Reshaping an antibody Fv against a DUF995 domain

The surface this antibody covers is a stretch of beta strands and their connecting loops, where aromatic and aliphatic side chains lie among charged ones. It belongs to a DUF995 domain-containing protein from Alphaproteobacteria. Every structure and outcome here comes from computer prediction, and none has been confirmed by experiment.

Target sequence: MLKYLSLVLLFVSTTVFAESKIETEKLTKAEINSVLIDHTYPLGGKELKKSKGAMYFSSDGTLELIWEGKRGTGKWKAESKSRFCYSQTLWSGKECITLLRNKTDGGFIHVFEGQTRVLKEGAIEKGNKI

Starting antibody: VH: QVQLLESGAELARPGASVKLSCKASGYTSTSNSRQWVRQRPGQGLEWIGAIYPRRGSLRYSQKFKGKATLTADTSSSTASMQLSSLASEDSAVYYCARDIDDMGYWGQGTSVTVSS VL: DIQMTQSPSSLSASLGGKVTITCKANQDVHDFVAWYQHKPGKGPRLLIYYADKLHSGISSRFSGSGSGRDYSFSISNLEPEDAATYYCLQYFGMPFTFGGGTKLEIK

Here is the predicted structure of the unmutated complex.
Amino acid sequence: MLKYLSLVLLFVSTTVFAESKIETEKLTKAEINSVLIDHTYPLGGKELKKSKGAMYFSSDGTLELIWEGKRGTGKWKAESKSRFCYSQTLWSGKECITLLRNKTDGGFIHVFEGQTRVLKEGAIEKGNKI
Amino acid sequence: QVQLLESGAELARPGASVKLSCKASGYTSTSNSRQWVRQRPGQGLEWIGAIYPRRGSLRYSQKFKGKATLTADTSSSTASMQLSSLASEDSAVYYCARDIDDMGYWGQGTSVTVSS
Amino acid sequence: DIQMTQSPSSLSASLGGKVTITCKANQDVHDFVAWYQHKPGKGPRLLIYYADKLHSGISSRFSGSGSGRDYSFSISNLEPEDAATYYCLQYFGMPFTFGGGTKLEIK
Repeated sequence: MLKYLSLVLLFVSTTVFAESKIETEKLTKAEINSVLIDHTYPLGGKELKKSKGAMYFSSDGTLELIWEGKRGTGKWKAESKSRFCYSQTLWSGKECITLLRNKTDGGFIHVFEGQTRVLKEGAIEKGNKI
Repeated sequence: QVQLLESGAELARPGASVKLSCKASGYTSTSNSRQWVRQRPGQGLEWIGAIYPRRGSLRYSQKFKGKATLTADTSSSTASMQLSSLASEDSAVYYCARDIDDMGYWGQGTSVTVSS
Repeated sequence: DIQMTQSPSSLSASLGGKVTITCKANQDVHDFVAWYQHKPGKGPRLLIYYADKLHSGISSRFSGSGSGRDYSFSISNLEPEDAATYYCLQYFGMPFTFGGGTKLEIK
């Protein structure tokens, strides 16, 4: 009688290893530009209403920033492999965000400084919302 | 030209605490973000944790929760790590790194020796 | 935690030659892989970041490639000063984790 690990172990293994996987796709420079130009990007949160700040990106490579109520301006540029970089007046140093398309749920995955955030469809809003 | 100046070597007894410091110099950075890494004798590199003062964020490897305490003083561009309840396994070289260019700038390391 | 399996653990090569070191992650790390050179008594030196980007001031003899879980690092035209231990690092997710290291000897 074949009773070693057949159905019971498979059932337990299926339960233990049943997990959701998020599939992602890298964006090109052109796709990064399309997502960001004339859009407002949430910072310190998953959506503008509940975030610590935001960035608005202009086609001329400039940006406007708000962070914890303080306003700044800066420069930005899309890079290859799903990345864009910026610098701005509220603090020094160049910072780069990786933005991946979320193929599983729509929207994007924001990756910065070893942290990820799920940006649902519509979280990056058209127009200057600062 | 960017330099991270780490504090000097430490010799400590079991159960003591030490505080290591890491000061940025060469040009001004207001981020004051720092990563901390150690290397025990004959071992590879281990990530301890990071402090991100602008974001108000602290992150520790689970192994170092309760062992390491990270702080930063933005006015002096200095980050510190306190190691508490020292044991012989805490003997290592401890490095700090700045979060610029994906951790491109590192200190020379601080040796901590815990002897019984 | 994300694990990085680095191989080989040691290797010996001739001046002017080329070596390749690999790291395999136990999950997708989305190109968040860096490569470091480490010599005794010094802090680690960043060579490559974001899988294939050369850090400022680093010789183009160093290169990186890979995606997903599989990453490679190469040194061409080996010089005596390339003798060191090399580490990969994933920095996609915390805790950040290093590979076990590769000790390179130049014979």

Antibody residues are marked HC (heavy chain) or LC (light chain) and numbered sequentially along each chain; unmarked residues belong to the target. Each mutant is built on, and compared with, the best design so far, called the parent sequence.

The first mutant combines HC R59D with LC F92K. HC Arg59, in CDR-H2, only grazes Gln115, while LC Phe92, in CDR-L3, rests on Val111 and Thr116. The modelled interface deteriorates sharply, and no reliable pose emerges. A charged lysine probably suits that largely nonpolar patch poorly, though the HC charge reversal may contribute.

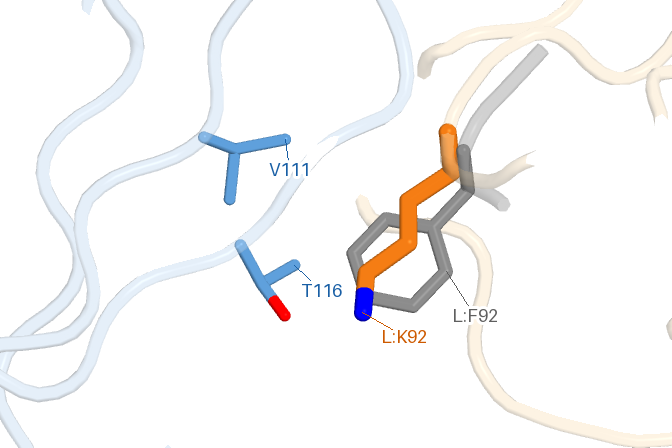
LC F92K laid onto the parent's pose near Val111 and Thr116, with the old side chain gray, the new one orange and target residues blue. Dashes in these pictures mark polar contacts in a single prediction; only those that persist from model to model count as bonds in the text.

LC F92M and LC F96W both alter CDR-L3, where LC Phe92 covers Val111 and Thr116 and LC Phe96 lies against Gly114. Together they make the modelled interface much worse, leaving the antibody without a convincing placement. Both replacements are hydrophobic, so shape may matter: methionine lacks a flat ring, and tryptophan needs more room.

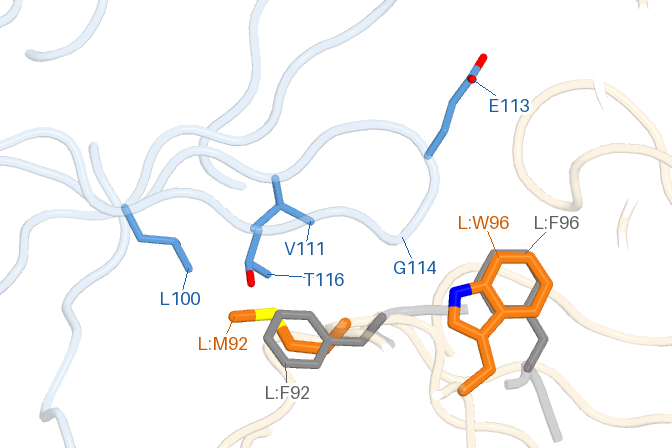
LC F92M and LC F96W near Val111, Gly114 and Thr116.

In CDR-H2, HC Y52F is paired with HC R55Y. HC Tyr52 packs against Glu113. HC Arg55 forms a salt bridge with Glu113, touches Phe112, and hydrogen-bonds to Gln115 and, through its backbone, Lys52. The modelled interface improves, and both changes enter the parent sequence. HC Phe52 keeps the Glu113 contact, HC Tyr55 settles against Trp67 and Phe112, and the HC Thr28 backbone gains a hydrogen bond to Ser92. Aromatic packing may make up for the lost salt bridge.

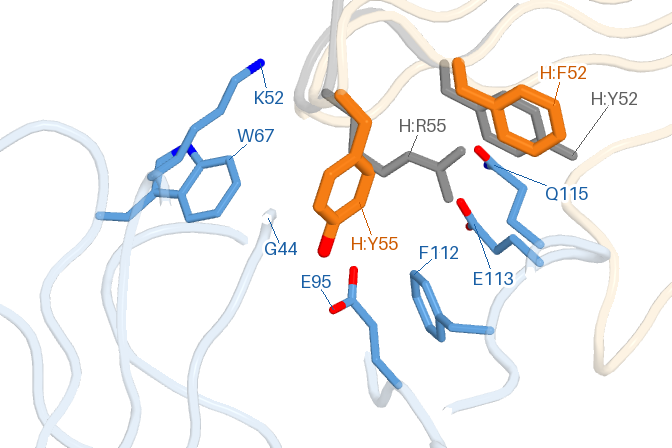
HC R55Y and HC Y52F among Trp67, Phe112 and Glu113.

Next come HC T28H and HC R54F. HC Thr28, in CDR-H1, has that backbone bond to Ser92; HC Arg54, in CDR-H2, lies on Trp67 and Trp91 and pairs with Glu95. A large deterioration follows, with no trustworthy pose. Arginine can stack on tryptophan while binding a carboxylate, and phenylalanine offers only the stacking, which may explain the loss.

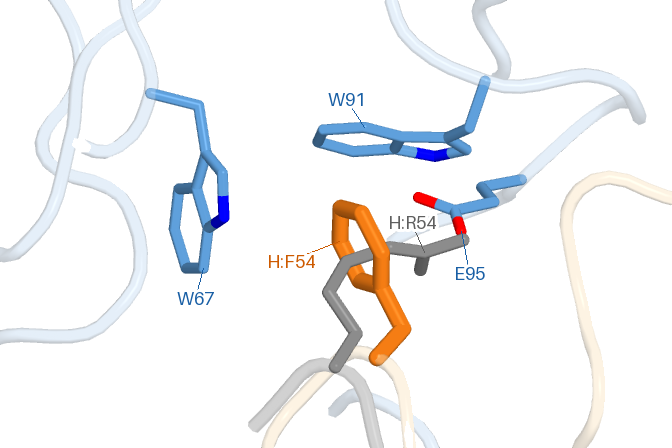
HC R54F laid onto the parent's pose beside Trp67, Trp91 and Glu95.

HC S57I changes a CDR-H2 serine that brushes Gln115, and LC H30A a CDR-L1 histidine that sits on Leu100. This pair improves the modelled interface and is carried forward. HC Ile57 packs against Gln115, while LC Ala30 only skims Thr24 and Leu100. The antibody shifts, gaining hydrogen bonds from HC Tyr55 to Glu95 and LC Asp28 to Thr24, but losing contacts that include LC Asp31's salt bridge to Lys81. Added packing or the freedom to resettle could be responsible.

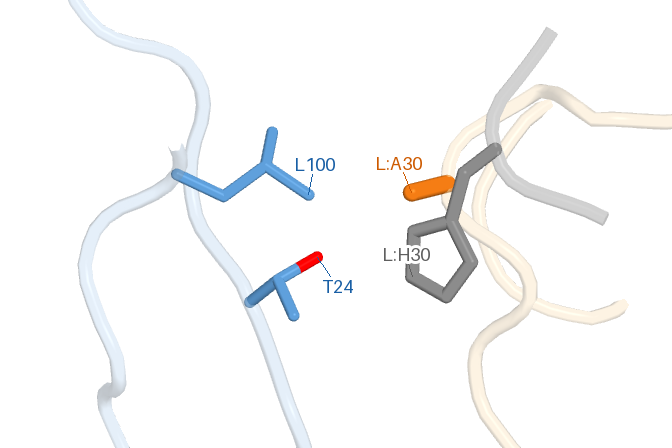
LC H30A next to Thr24 and Leu100.

HC F52Y restores a hydroxyl to the ring on Glu113, while LC F96P replaces the ring on Gly114. The modelled interface deteriorates severely, and the pose becomes uncertain. Proline is the likelier cause, since it removes aromatic cover and constrains the loop, whereas tyrosine occupied HC position 52 at the start.

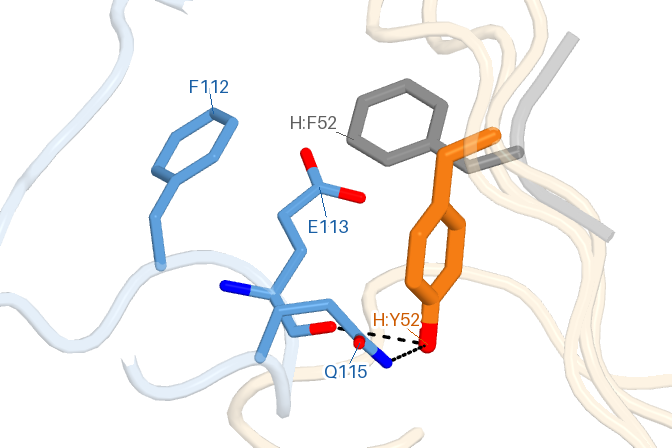
HC F52Y near Phe112, Glu113 and Gln115.

Another mutant carries HC I100R and LC D28Y. HC Ile100, in CDR-H3, leans on Glu113, and LC Asp28, in CDR-L1, hydrogen-bonds to the side chain and backbone of Thr24. The result is a far poorer modelled interface, with no dependable pose. Both replacements are larger, so crowding is plausible, even with arginine's charge complementing Glu113.

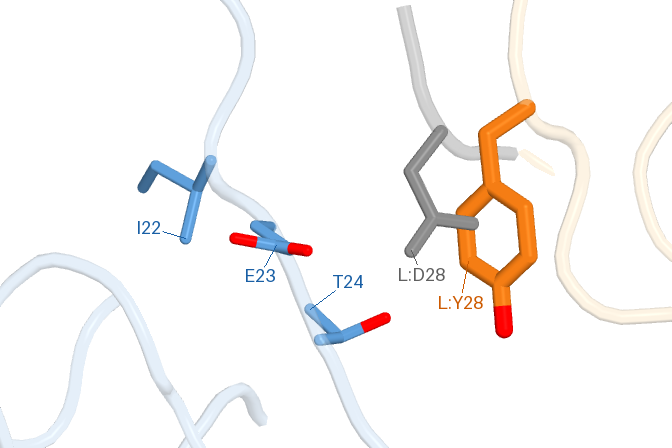
LC D28Y beside Ile22, Glu23 and Thr24.

HC D99K reverses a CDR-H3 charge that sits close to the like-charged Glu113. With it comes LC M94N in CDR-L3, where methionine packs on Gly114 and shares a backbone hydrogen bond with it. Here the modelled interface deteriorates. HC Lys99 does form a salt bridge with Glu113, but LC Asn94 holds no steady contact, and a shift in pose breaks the Thr24 bonds. Losing the grip on Gly114 may outweigh the new charge pair.

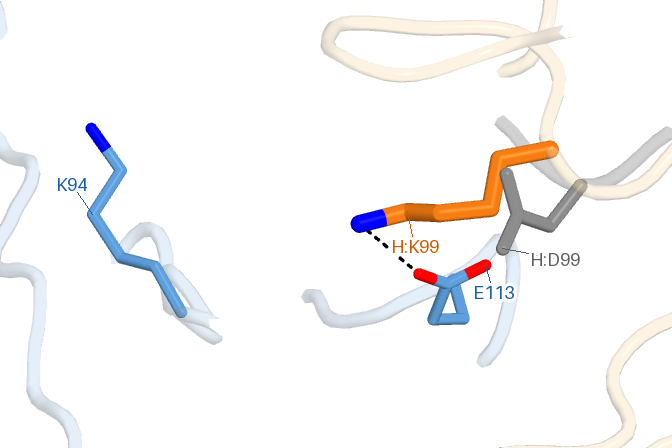
HC D99K with Lys94 and Glu113.

HC F52H and HC D99N change two neighbours of Glu113, the ring against it and the acid near it. The modelled interface holds level, so the parent sequence stays. Both new side chains pack on Glu113, and HC Tyr55 picks up Trp91. Removing this like charge apparently offers little, unless the histidine masks a gain.

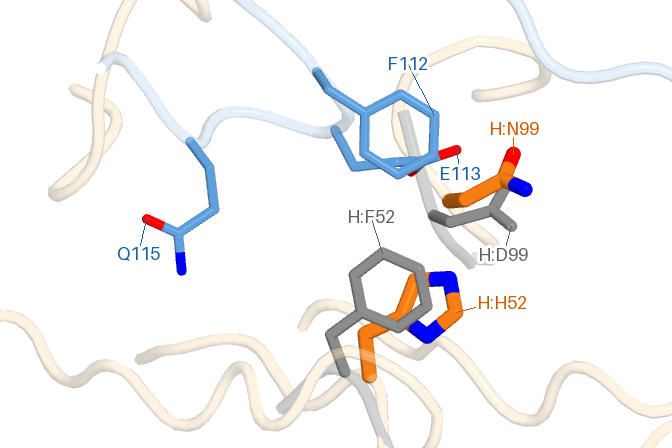
HC F52H and HC D99N around Phe112, Glu113 and Gln115.

HC F52Y and HC Y55R return two starting residues. In the parent sequence, HC Phe52 touches Glu113, while HC Tyr55 touches Phe112 and hydrogen-bonds to Lys52 and Glu95. Little changes in the quality of the modelled interface, and the pair is not kept. HC Tyr52 now hydrogen-bonds to Glu95. HC Arg55 pairs with Glu95, bonds to Tyr86 and packs on Trp67, Trp91 and Phe112. The earlier advantage of phenylalanine and tyrosine therefore seems to depend on context.

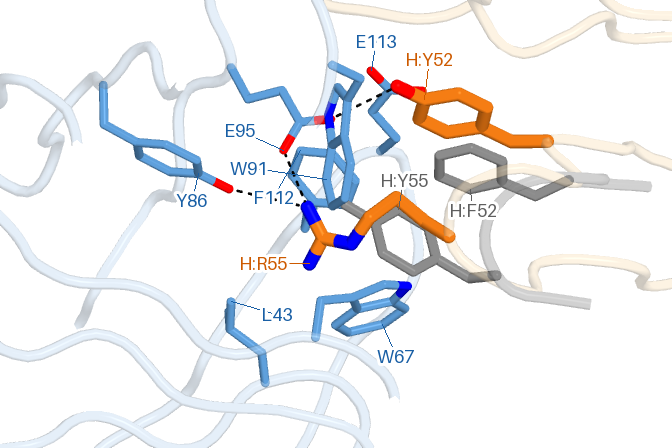
HC Y55R and HC F52Y among Trp67, Tyr86, Trp91, Glu95 and Phe112.

HC R54V and HC I57V put valines in place of the arginine on Trp91 and Glu95 and the isoleucine on Gln115. The modelled interface worsens greatly. The valines still reach Trp91 and Gln115 respectively, making the missing Glu95 salt bridge the likeliest cause.

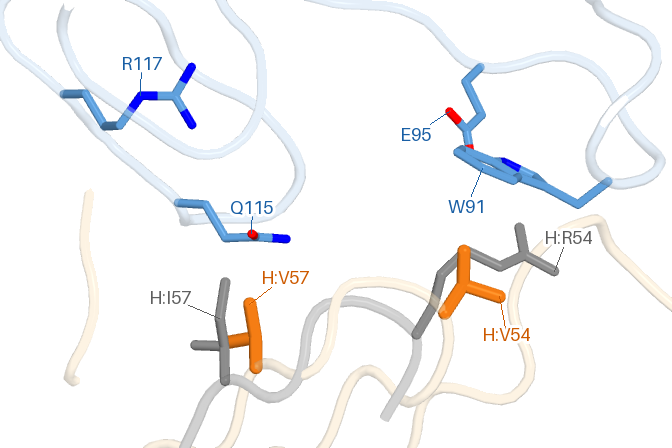
HC R54V and HC I57V near Trp91, Glu95 and Gln115.

HC R54H alters the same arginine, alongside HC D101L, which replaces another CDR-H3 acid close to Glu113. There is a steep decline in the modelled interface. HC His54 keeps Trp91 but forms no salt bridge, and HC Leu101 hardly meets Glu113. Shorter and mostly neutral, histidine is probably a poor partner for Glu95, though the leucine may also cost something.

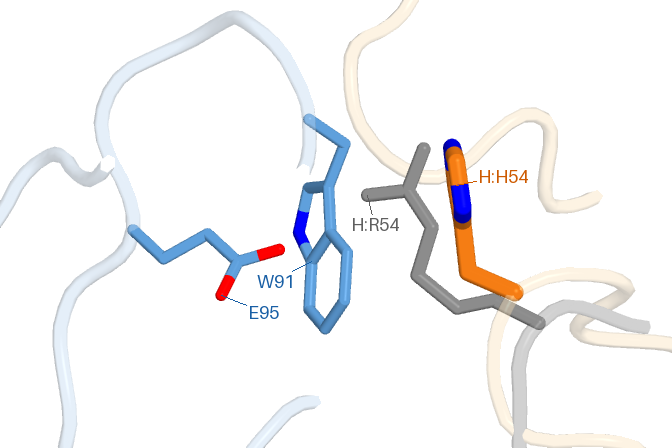
HC R54H beside Trp91 and Glu95.

HC Y55L removes the ring that contacts Phe112 and Glu95, and HC D101N neutralizes the acid near Glu113. With both, the modelled interface deteriorates markedly. HC Leu55 retains only the backbone bond to Lys52, and HC Asn101 makes slight contact with Glu113. Leucine lacks the reach and polar tip that tyrosine and arginine share, but losing HC Asp101 could matter as well.

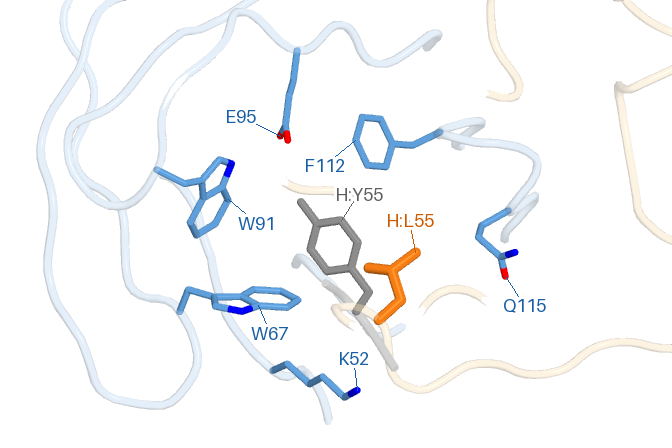
HC Y55L near Lys52, Trp67, Glu95 and Phe112.

HC F52K swaps the ring on Glu113 for a positive charge, and LC F32M changes a CDR-L1 ring covering Thr98 and Val111. The modelled interface is about as good as before, and the parent sequence stands. HC Lys52 pairs with Glu113, and LC Met32 keeps only Val111. As the pose moves, LC Asp31 regains its bridge to Lys81, while HC Arg54 loses its bridge to Glu95. Gains and losses may simply cancel.

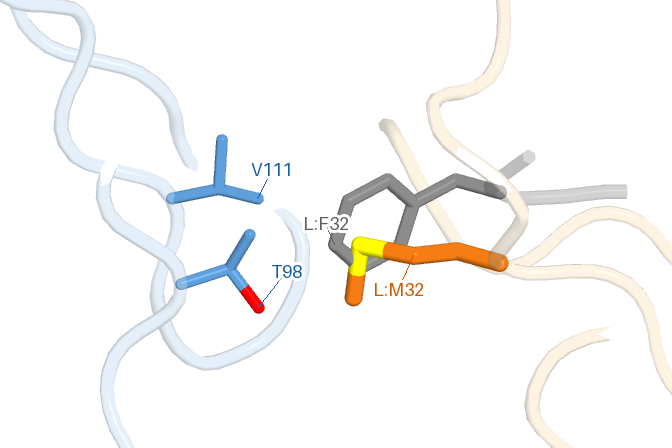
LC F32M next to Thr98 and Val111.

HC F52Y, at the ring on Glu113, now accompanies LC F92L, where phenylalanine packs on Val111 and Thr116 and bonds to the latter through its backbone. The modelled interface deteriorates. HC Tyr52 hydrogen-bonds to Glu113, but LC Leu92 touches only Val111, and the antibody slides away from its Thr24 bonds. Leucine probably covers too little of this patch.

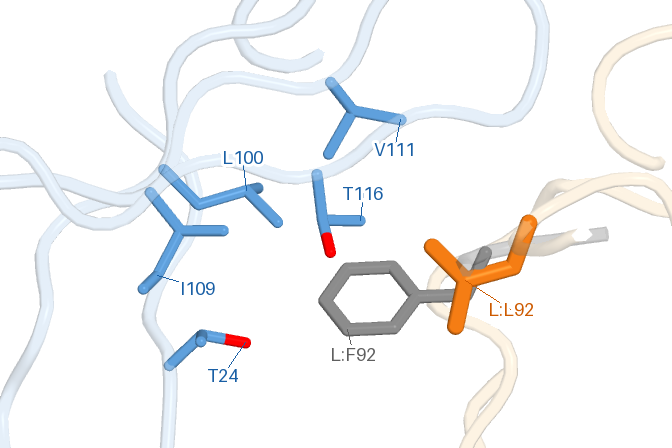
LC F92L near Leu100, Val111 and Thr116.

HC I100V trims the isoleucine against Glu113, and LC F32N replaces the ring over Thr98 and Val111 with a small amide. The modelled interface improves, and both changes are kept. LC Asn32 hydrogen-bonds to Thr98. The pose shifts, giving up the Thr24 bonds, and the backbones of HC Val100 and HC Asp101 both bond to Glu113. HC Asp101 also pairs with Arg83, and HC Arg54 regains Trp67. The smaller side chains may jointly let CDR-H3 settle closer.

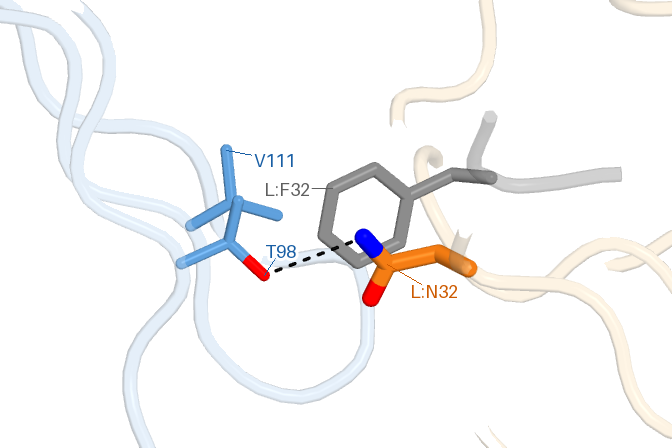
LC F32N beside Thr98 and Val111.

This mutant is the best overall, with a confidently predicted interface far better than the starting one. It carries HC Y52F, HC R55Y, HC S57I, HC I100V, LC H30A and LC F32N.

Final antibody: VH: QVQLLESGAELARPGASVKLSCKASGYTSTSNSRQWVRQRPGQGLEWIGAIFPRYGILRYSQKFKGKATLTADTSSSTASMQLSSLASEDSAVYYCARDVDDMGYWGQGTSVTVSS VL: DIQMTQSPSSLSASLGGKVTITCKANQDVADNVAWYQHKPGKGPRLLIYYADKLHSGISSRFSGSGSGRDYSFSISNLEPEDAATYYCLQYFGMPFTFGGGTKLEIK

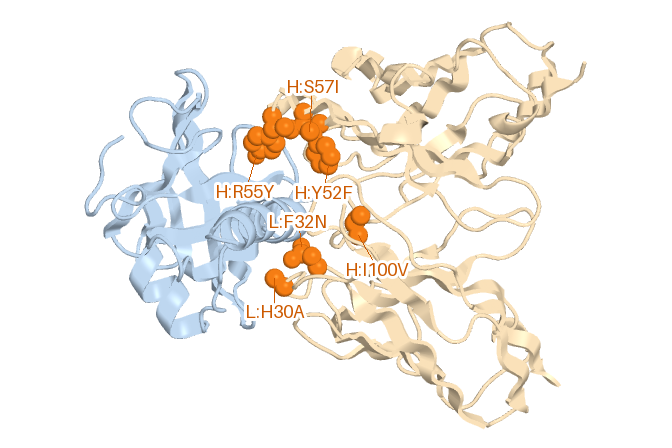
The whole final complex, with the target pale blue, the antibody pale orange and side chains that differ from the start as orange spheres.

Because the changes all came in pairs, individual roles remain inferences. At the patch formed by Trp67, Trp91, Glu95 and Phe112, the predictions favor HC Arg54 and a long, polar-tipped tyrosine or arginine at HC position 55. They favor LC Phe92 over Val111, LC Met94 and LC Phe96 against Gly114, and HC Ile57 on Gln115. Smaller side chains do well at HC position 100 and LC positions 30 and 32, and HC position 52 is tolerant. Glu113 is best met by CDR-H3 backbone hydrogen bonds, with HC Asp101 available for Arg83, while LC Asp31, LC Asp52 and LC Tyr50 hold Lys81 throughout the best design's light-chain edge.

The predictions argue against replacing HC Arg54, HC Asp101 or the CDR-L3 phenylalanines, and against bulk at HC position 100. They also caution against counting on positive charge near Glu113, since no mutant that adds it there improves the modelled interface.